# Reading an Antibody Interface on HypA, Step by Step

The target is the bacterial hydrogenase maturation factor HypA, which helps deliver nickel to hydrogenase enzymes. The sequence used here may be one domain of it.

Target sequence, HypA: MHELSITQSIVEACNERAAGARVLRVTLEVGSLSCVMPDALRFCYEVVCEGTPLQGSTLEIIRIPGLSRCHDCGATVQMDDLLSSCHCGSINLERPRGGDQLRIKSMEIEEAA

The binder is an antibody Fv, a VH and a VL domain, each numbered sequentially along its own chain.

Starting design, VH and VL: VH: EVKLLESGPGLVAPSESLSITCTISGFKHGLSRESWIRQPPGKGLEWLGVISFDGEIYFNSLFKSRLSITRDNSKSQVFLEMDSLQTDDTAMYYCAKHPILTEDTYWGQGTSVTVSS VL: EIVMTQSPKFMSTSIGDRVNITCKATQNVLYYITWYQQKPGQSPQALIFLISNLETGVPARFTGSGSGTDFTLTINNVKSEDLADYFCLQDDSSSRTFGSGTKLEIK

No laboratory measurement informs what follows: the structures and the effects on binding are all computed predictions.

The site combines a target helix (Ile6 to Arg17), strand residues including Glu29 and Leu102 to Lys105, and a loop from Arg97 to Gln101. In the starting model, VH Ile100 and Leu101 lie against the strand, while VH Glu103 and Asp104 pair with target Arg17. VL Tyr31 and Tyr32 meet Glu29, and VL Asp91 and Asp92 face Arg103 and Arg97. Each step below changes two residues of the working design, the best one so far.

## 1. VH position 58 and VL position 92

What happens with isoleucine in place of VH Tyr58 and serine in place of VL Asp92? The tyrosine hydrogen-bonds to target Asp100; the aspartate forms a salt bridge with Arg97 and rests on Gly98.

Predicted affinity falls sharply, so the working design stays as it is. Neither new residue settles into a reliable modelled position. A likely reason is lost polarity and charge: isoleucine cannot replace the tyrosine's hydrogen bond, nor serine the aspartate's negative charge.

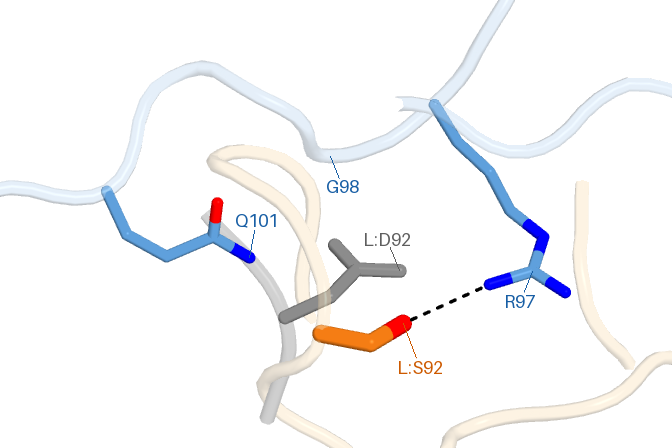
Serine in place of VL Asp92, near target Arg97, Gly98 and Gln101, with the old side chain gray, the new one orange and the target blue. These views use one predicted model apiece and draw its polar contacts as dashes; the text follows the consensus of the predictions, so the two can differ.

## 2. VH position 58 and VL position 50

Would a smaller polar residue serve at VH 58? Asparagine replaces Tyr58, which bonds to target Asp100, while tyrosine replaces VL Leu50, which lies against Lys105.

This pair is predicted to bind more weakly, and it is not kept. The model places neither residue with confidence. Asparagine is polar but much shorter than tyrosine, so it may not reach Asp100 as well.

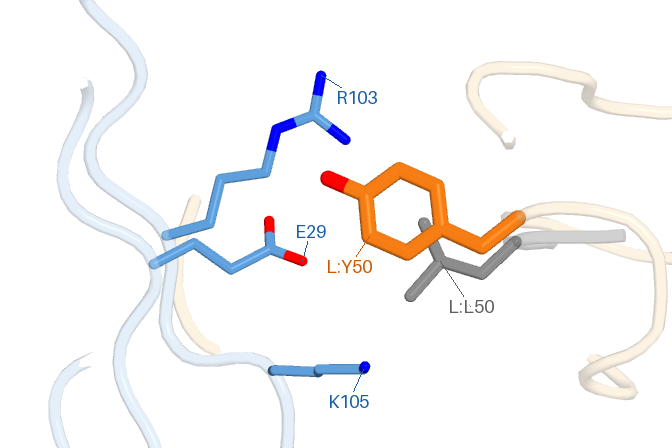
Tyrosine in place of VL Leu50, laid onto the earlier design's pose, near target Glu29, Arg103 and Lys105.

## 3. VH position 103 and VL position 50

Can an acid be shortened without cost? Aspartate takes the place of VH Glu103, which touches target Arg17 and forms a salt bridge with it. Methionine takes the place of VL Leu50, the neighbor of Lys105.

The modelled interface deteriorates, and the working design is unchanged. The whole pose shifts: VH Asp103 now pairs with target Arg103, and VL Met50 also packs there. VH Tyr58 loses its bond to Asp100, and VH Ile100 its contact with Ile10. Perhaps the shorter acid cannot hold Arg17 in the original arrangement.

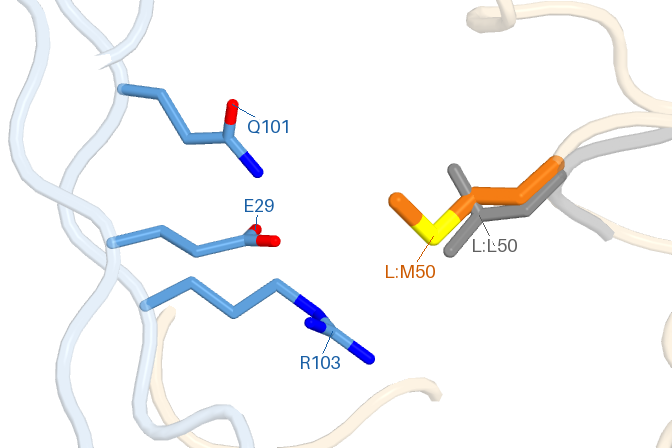
Methionine in place of VL Leu50, with the old binder laid onto the new pose, near target Glu29, Gln101 and Arg103.

## 4. VL positions 27 and 94

Does an added negative charge help beside target arginines? Glutamate replaces VL Gln27, which only grazes Arg69 and Arg97. Tyrosine replaces VL Ser94, whose side chain bonds to the backbone of Gly98.

Predicted affinity drops a long way, and both mutations are set aside. No dependable position emerges for either residue. Opposite charges should favor the glutamate, so the contacts offer no explanation there; the bulk of tyrosine where a small serine sat is a possible cause.

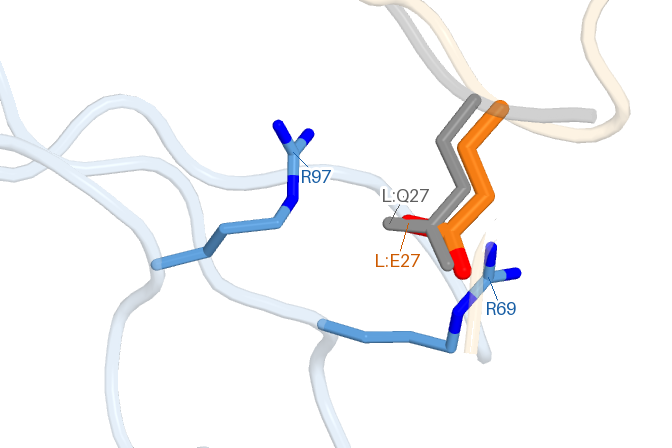
Glutamate in place of VL Gln27, laid onto the earlier design's pose, near target Arg69 and Arg97.

## 5. VH positions 100 and 101

How much does the greasy tip of CDR-H3 matter? Valine replaces VH Ile100, which packs on target Ile10, Leu102, Arg103 and Ile104 and shares a backbone-to-backbone hydrogen bond with Ile104. Threonine replaces VH Leu101, which covers Arg17 and Ile104.

The pair is predicted to bind far more weakly, leaving the working design in place. Both new residues are modelled without confidence. Each mutation removes hydrophobic bulk, which probably leaves this surface less well covered.

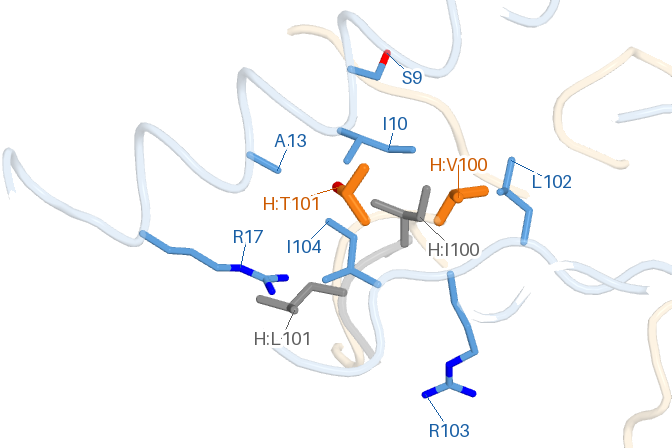
Valine in place of VH Ile100 and threonine in place of VH Leu101, near target Ile10, Arg17, Leu102 and Ile104.

## 6. VL positions 91 and 93

What if two polar side chains of CDR-L3 are trimmed? Alanine replaces VL Asp91, which forms a salt bridge with target Arg103 and a hydrogen bond to it through its own backbone. Glycine replaces VL Ser93, which bonds to Asp100 and touches Gln101.

The modelled interface deteriorates severely, and the pair is dropped. Neither position can be read reliably afterwards. The likely loss is polar: a negative charge facing Arg103 and a hydroxyl facing Asp100.

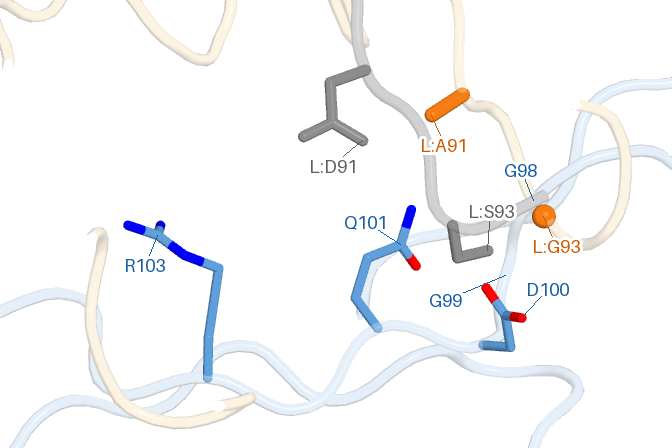
Alanine in place of VL Asp91 and glycine in place of VL Ser93, near target Asp100, Gln101 and Arg103.

## 7. VH position 58 and VL position 50

Do a rigid residue and an aromatic one suit these positions? Proline replaces VH Tyr58, the partner of target Asp100, and phenylalanine replaces VL Leu50, which packs on Lys105.

Predicted affinity falls, and the working design carries on. Proline finds no steady partner, and phenylalanine just brushes Arg103. VH Ile100 also loses its contact with Ile10 and its backbone bond to Ile104. Proline has no hydroxyl to offer Asp100, which may be part of the cause.

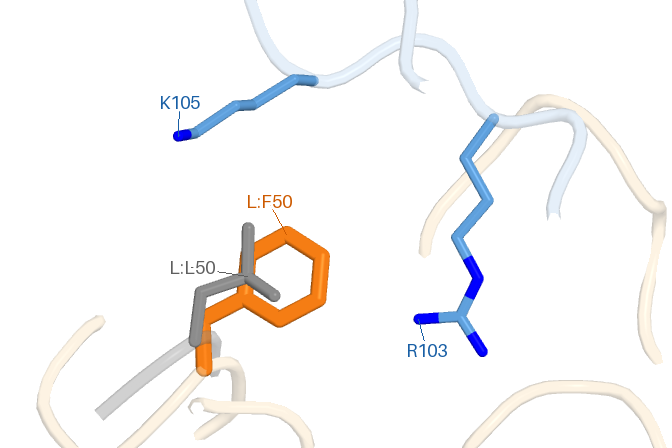
Phenylalanine in place of VL Leu50, near target Arg103 and Lys105.

## 8. VL positions 32 and 92

Can isoleucine stand in for VL Tyr32, and asparagine for VL Asp92? The tyrosine hydrogen-bonds to target Glu29 and packs on Glu29, Ile64, Gln101 and Arg103. The aspartate pairs with Arg97 and touches Gly98.

The answer is a large predicted loss, so neither is adopted. Their modelled positions are too uncertain to interpret. Isoleucine lacks the tyrosine's hydroxyl and asparagine the aspartate's charge, a plausible reason for the drop.

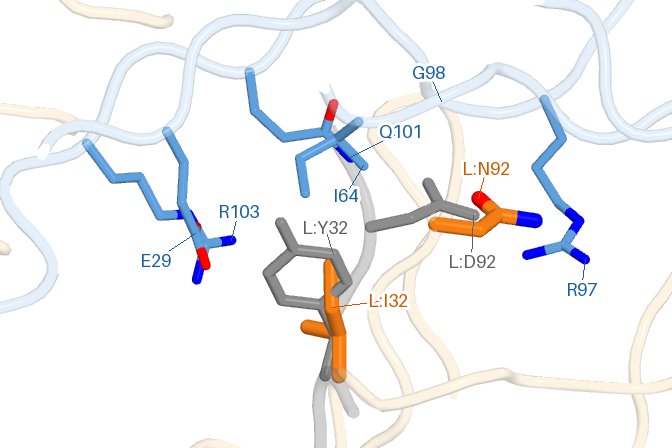
Isoleucine in place of VL Tyr32 and asparagine in place of VL Asp92, laid onto the earlier design's pose, near target Glu29, Arg97 and Arg103.

## 9. VL positions 30 and 53

Should a positive charge go near target Arg97? Arginine replaces VL Leu30, which packs on Leu67, and aspartate replaces VL Asn53, which has no steady contact.

This version is predicted to bind more tightly and becomes the working design. Arg30 keeps touching Leu67 and adds a hydrogen bond to the backbone of Pro65, which may outweigh its like charge near Arg97. Asp53 still touches nothing steadily. There are costs too: VH Tyr58 and VL Ser93 lose their bonds to Asp100, and Ser93 its contact with Gln101.

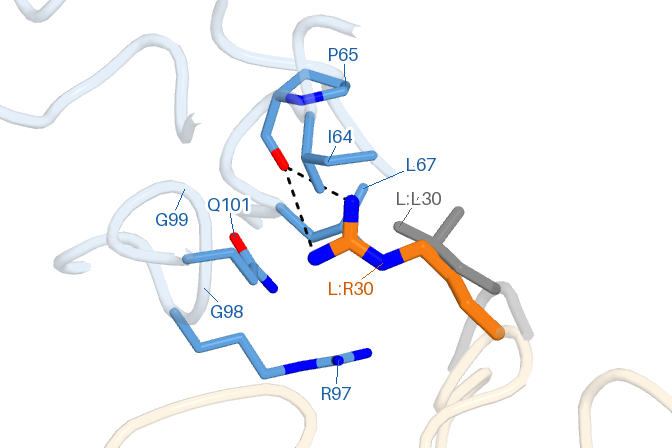
Arginine in place of VL Leu30, near target Pro65, Leu67 and Arg97.

## 10. VL positions 32 and 94

Is a larger aromatic ring enough at VL 32? Tryptophan replaces Tyr32, which in the new working design bonds to target Glu29 and packs on Glu29 and Gln101. Alanine replaces VL Ser94, now bonded to Asp100.

Predicted affinity falls heavily; the working design remains that of step 9. Tryptophan packs on Gln101 and Arg103 but no longer touches Glu29, and alanine has no steady contact. Both mutations remove a hydroxyl that had a target partner, a probable factor.

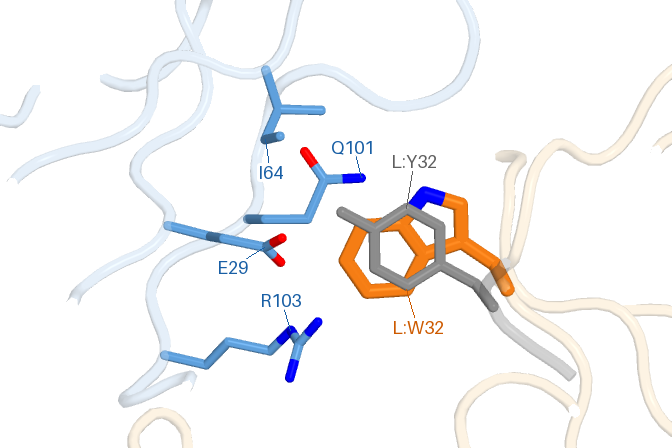
Tryptophan in place of VL Tyr32, near target Glu29, Gln101 and Arg103.

## 11. VL positions 31 and 91

Might lysine pair better with target Glu29? It replaces VL Tyr31, which bonds to and packs on that glutamate. Glutamine replaces VL Asp91, which in this model only skims Arg103.

The modelled interface deteriorates, and the pair is not carried forward. Lysine does gain a salt bridge with Glu29, and VL Asp92 gains a backbone-to-backbone bond with Gly98, while Gln91 has no steady contact. The new positive charge also sits near Arg103, and that repulsion may offset the gain.

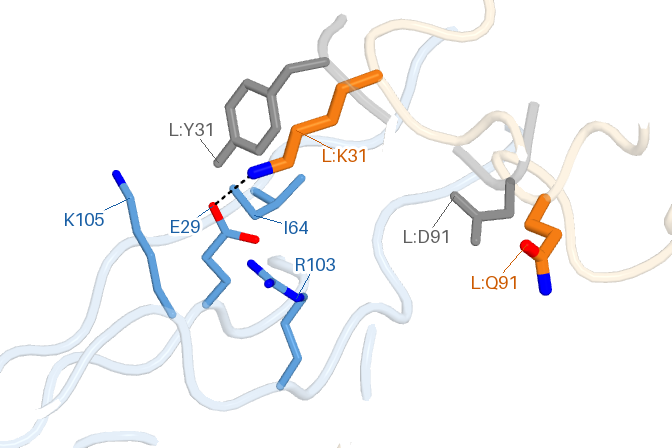
Lysine in place of VL Tyr31 and glutamine in place of VL Asp91, near target Glu29, Arg103 and Lys105.

## 12. VL positions 29 and 94

What follows from asparagine in place of VL Val29, which lightly touches target Arg97, and tyrosine in place of VL Ser94, which bonds to Asp100?

A steep predicted loss follows, and the working design is retained. The model commits to no position for either one. Tyrosine's size is again a reasonable suspect, though asparagine in place of a hydrophobic residue could contribute.

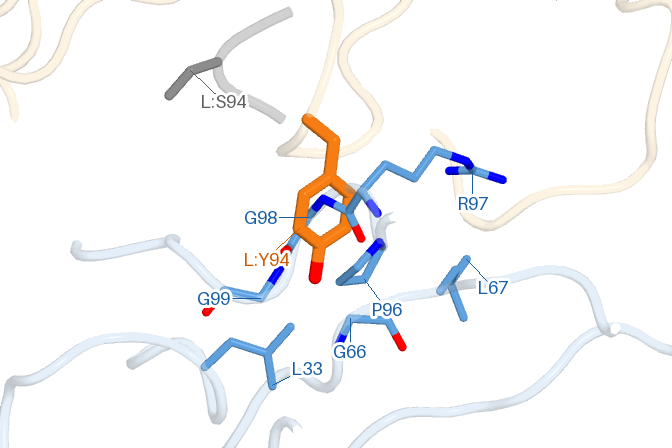
Tyrosine in place of VL Ser94, laid onto the earlier design's pose, near target Leu67, Arg97 and Gly98.

## 13. VH positions 29 and 100

Could bigger side chains grip more of the target? Tryptophan replaces VH His29, which packs on Glu12, and arginine replaces VH Ile100, which packs on Leu102.

The pair is predicted to bind much more weakly and goes no further. Neither side chain is placed convincingly. Arginine brings a charge to a spot where isoleucine made a hydrophobic contact, a likely penalty.

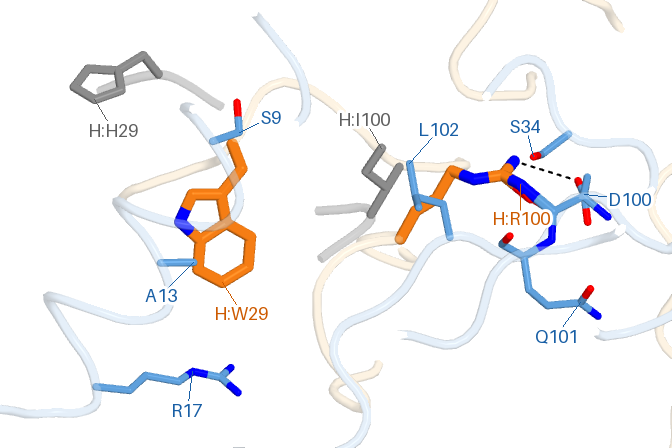
Tryptophan in place of VH His29 and arginine in place of VH Ile100, near target Ala13, Arg17 and Leu102.

## 14. VL positions 32 and 94

Would lysine at VL 32 and asparagine at VL 94 keep the polar contacts? Tyr32 bonds to target Glu29 and packs on it and Gln101; Ser94 bonds to Asp100.

Predicted affinity again falls by a wide margin, and the working design stands. Both new residues lack a trustworthy pose. Lysine could attract Glu29, but it gives up the aromatic ring and hydroxyl, which may matter more.

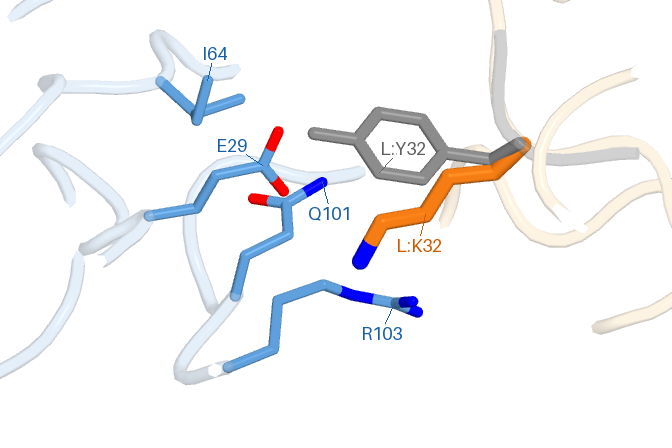
Lysine in place of VL Tyr32, laid onto the earlier design's pose, near target Glu29, Ile64, Gln101 and Arg103.

## 15. VH positions 52 and 53

What can two CDR-H2 residues without steady contacts offer? Histidine replaces VH Ser52, and tyrosine replaces VH Phe53.

The modelled interface improves greatly, and this becomes the working design. Tyr53 packs on target Leu102, while His52 barely meets Asp100. VH Tyr58 and VL Ser93 regain their bonds to Asp100, though VL Gln27 loses one to Arg97. The aromatic contact with Leu102 may help, but the two mutations are not separated.

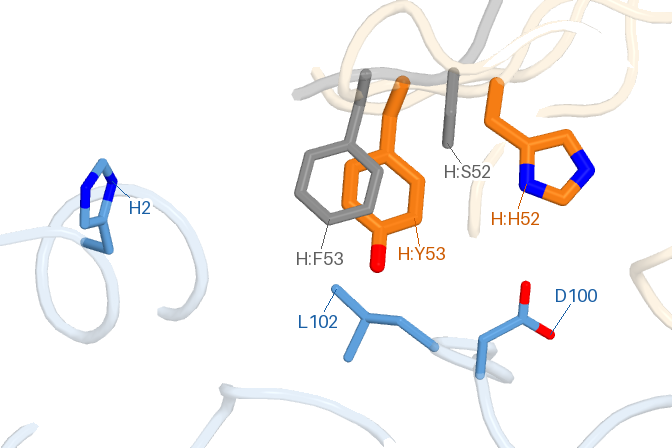
Histidine in place of VH Ser52 and tyrosine in place of VH Phe53, near target Asp100 and Leu102.

## The finished design

The design from step 15 is the best overall, and is predicted to bind far more tightly than the start. It carries VL Arg30 and Asp53 with VH His52 and Tyr53.

Final design, VH and VL: VH: EVKLLESGPGLVAPSESLSITCTISGFKHGLSRESWIRQPPGKGLEWLGVIHYDGEIYFNSLFKSRLSITRDNSKSQVFLEMDSLQTDDTAMYYCAKHPILTEDTYWGQGTSVTVSS VL: EIVMTQSPKFMSTSIGDRVNITCKATQNVRYYITWYQQKPGQSPQALIFLISDLETGVPARFTGSGSGTDFTLTINNVKSEDLADYFCLQDDSSSRTFGSGTKLEIK

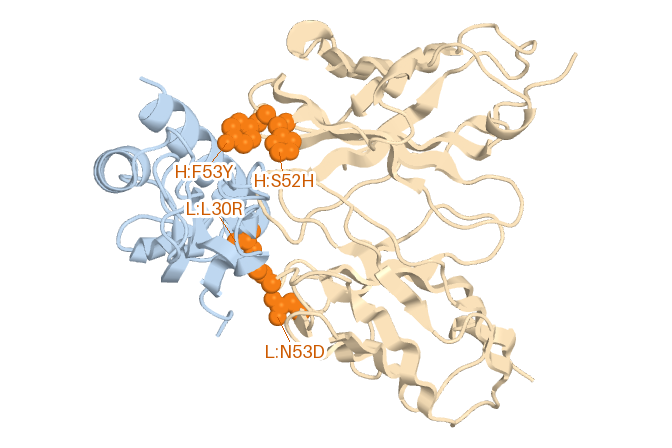
The whole final complex, with the target pale blue, the binder pale orange and the side chains that differ from the start shown as orange spheres.

## What this target wants from a binder

Every step changes two residues, so these lessons describe what the predictions favor, not proven effects of single positions.

Target Leu102 and Ile104 favor hydrophobic cover from CDR-H3. Isoleucine at VH 100 and leucine at VH 101 provide it; pairs containing a smaller or charged replacement at VH 100 do much worse. Tyrosine at VH 53 adds cover over Leu102.

The target's arginines favor acids: VH Glu103 and Asp104 at Arg17, VL Asp91 at Arg103, and VL Asp92 at Arg97. Pairs that neutralize either VL aspartate, or shorten VH Glu103, are predicted to be weaker. Yet an acid near an arginine is no guarantee, as VL Glu27 shows.

Glu29 favors the tyrosines at VL 31 and 32, which combine a ring with a hydroxyl. Around Asp100 and Gly98, the predictions favor tyrosine at VH 58 and small serines at VL 93 and 94. Avoid bulk at VL 94, where even alanine or asparagine accompanies a large loss. Leucine remains the best choice seen at VL 50, for reasons the contacts leave unclear.

Finally, arginine at VL 30 can reach the backbone of Pro65 despite Arg97 nearby, but its share of the gain is unresolved, as is that of VH His52.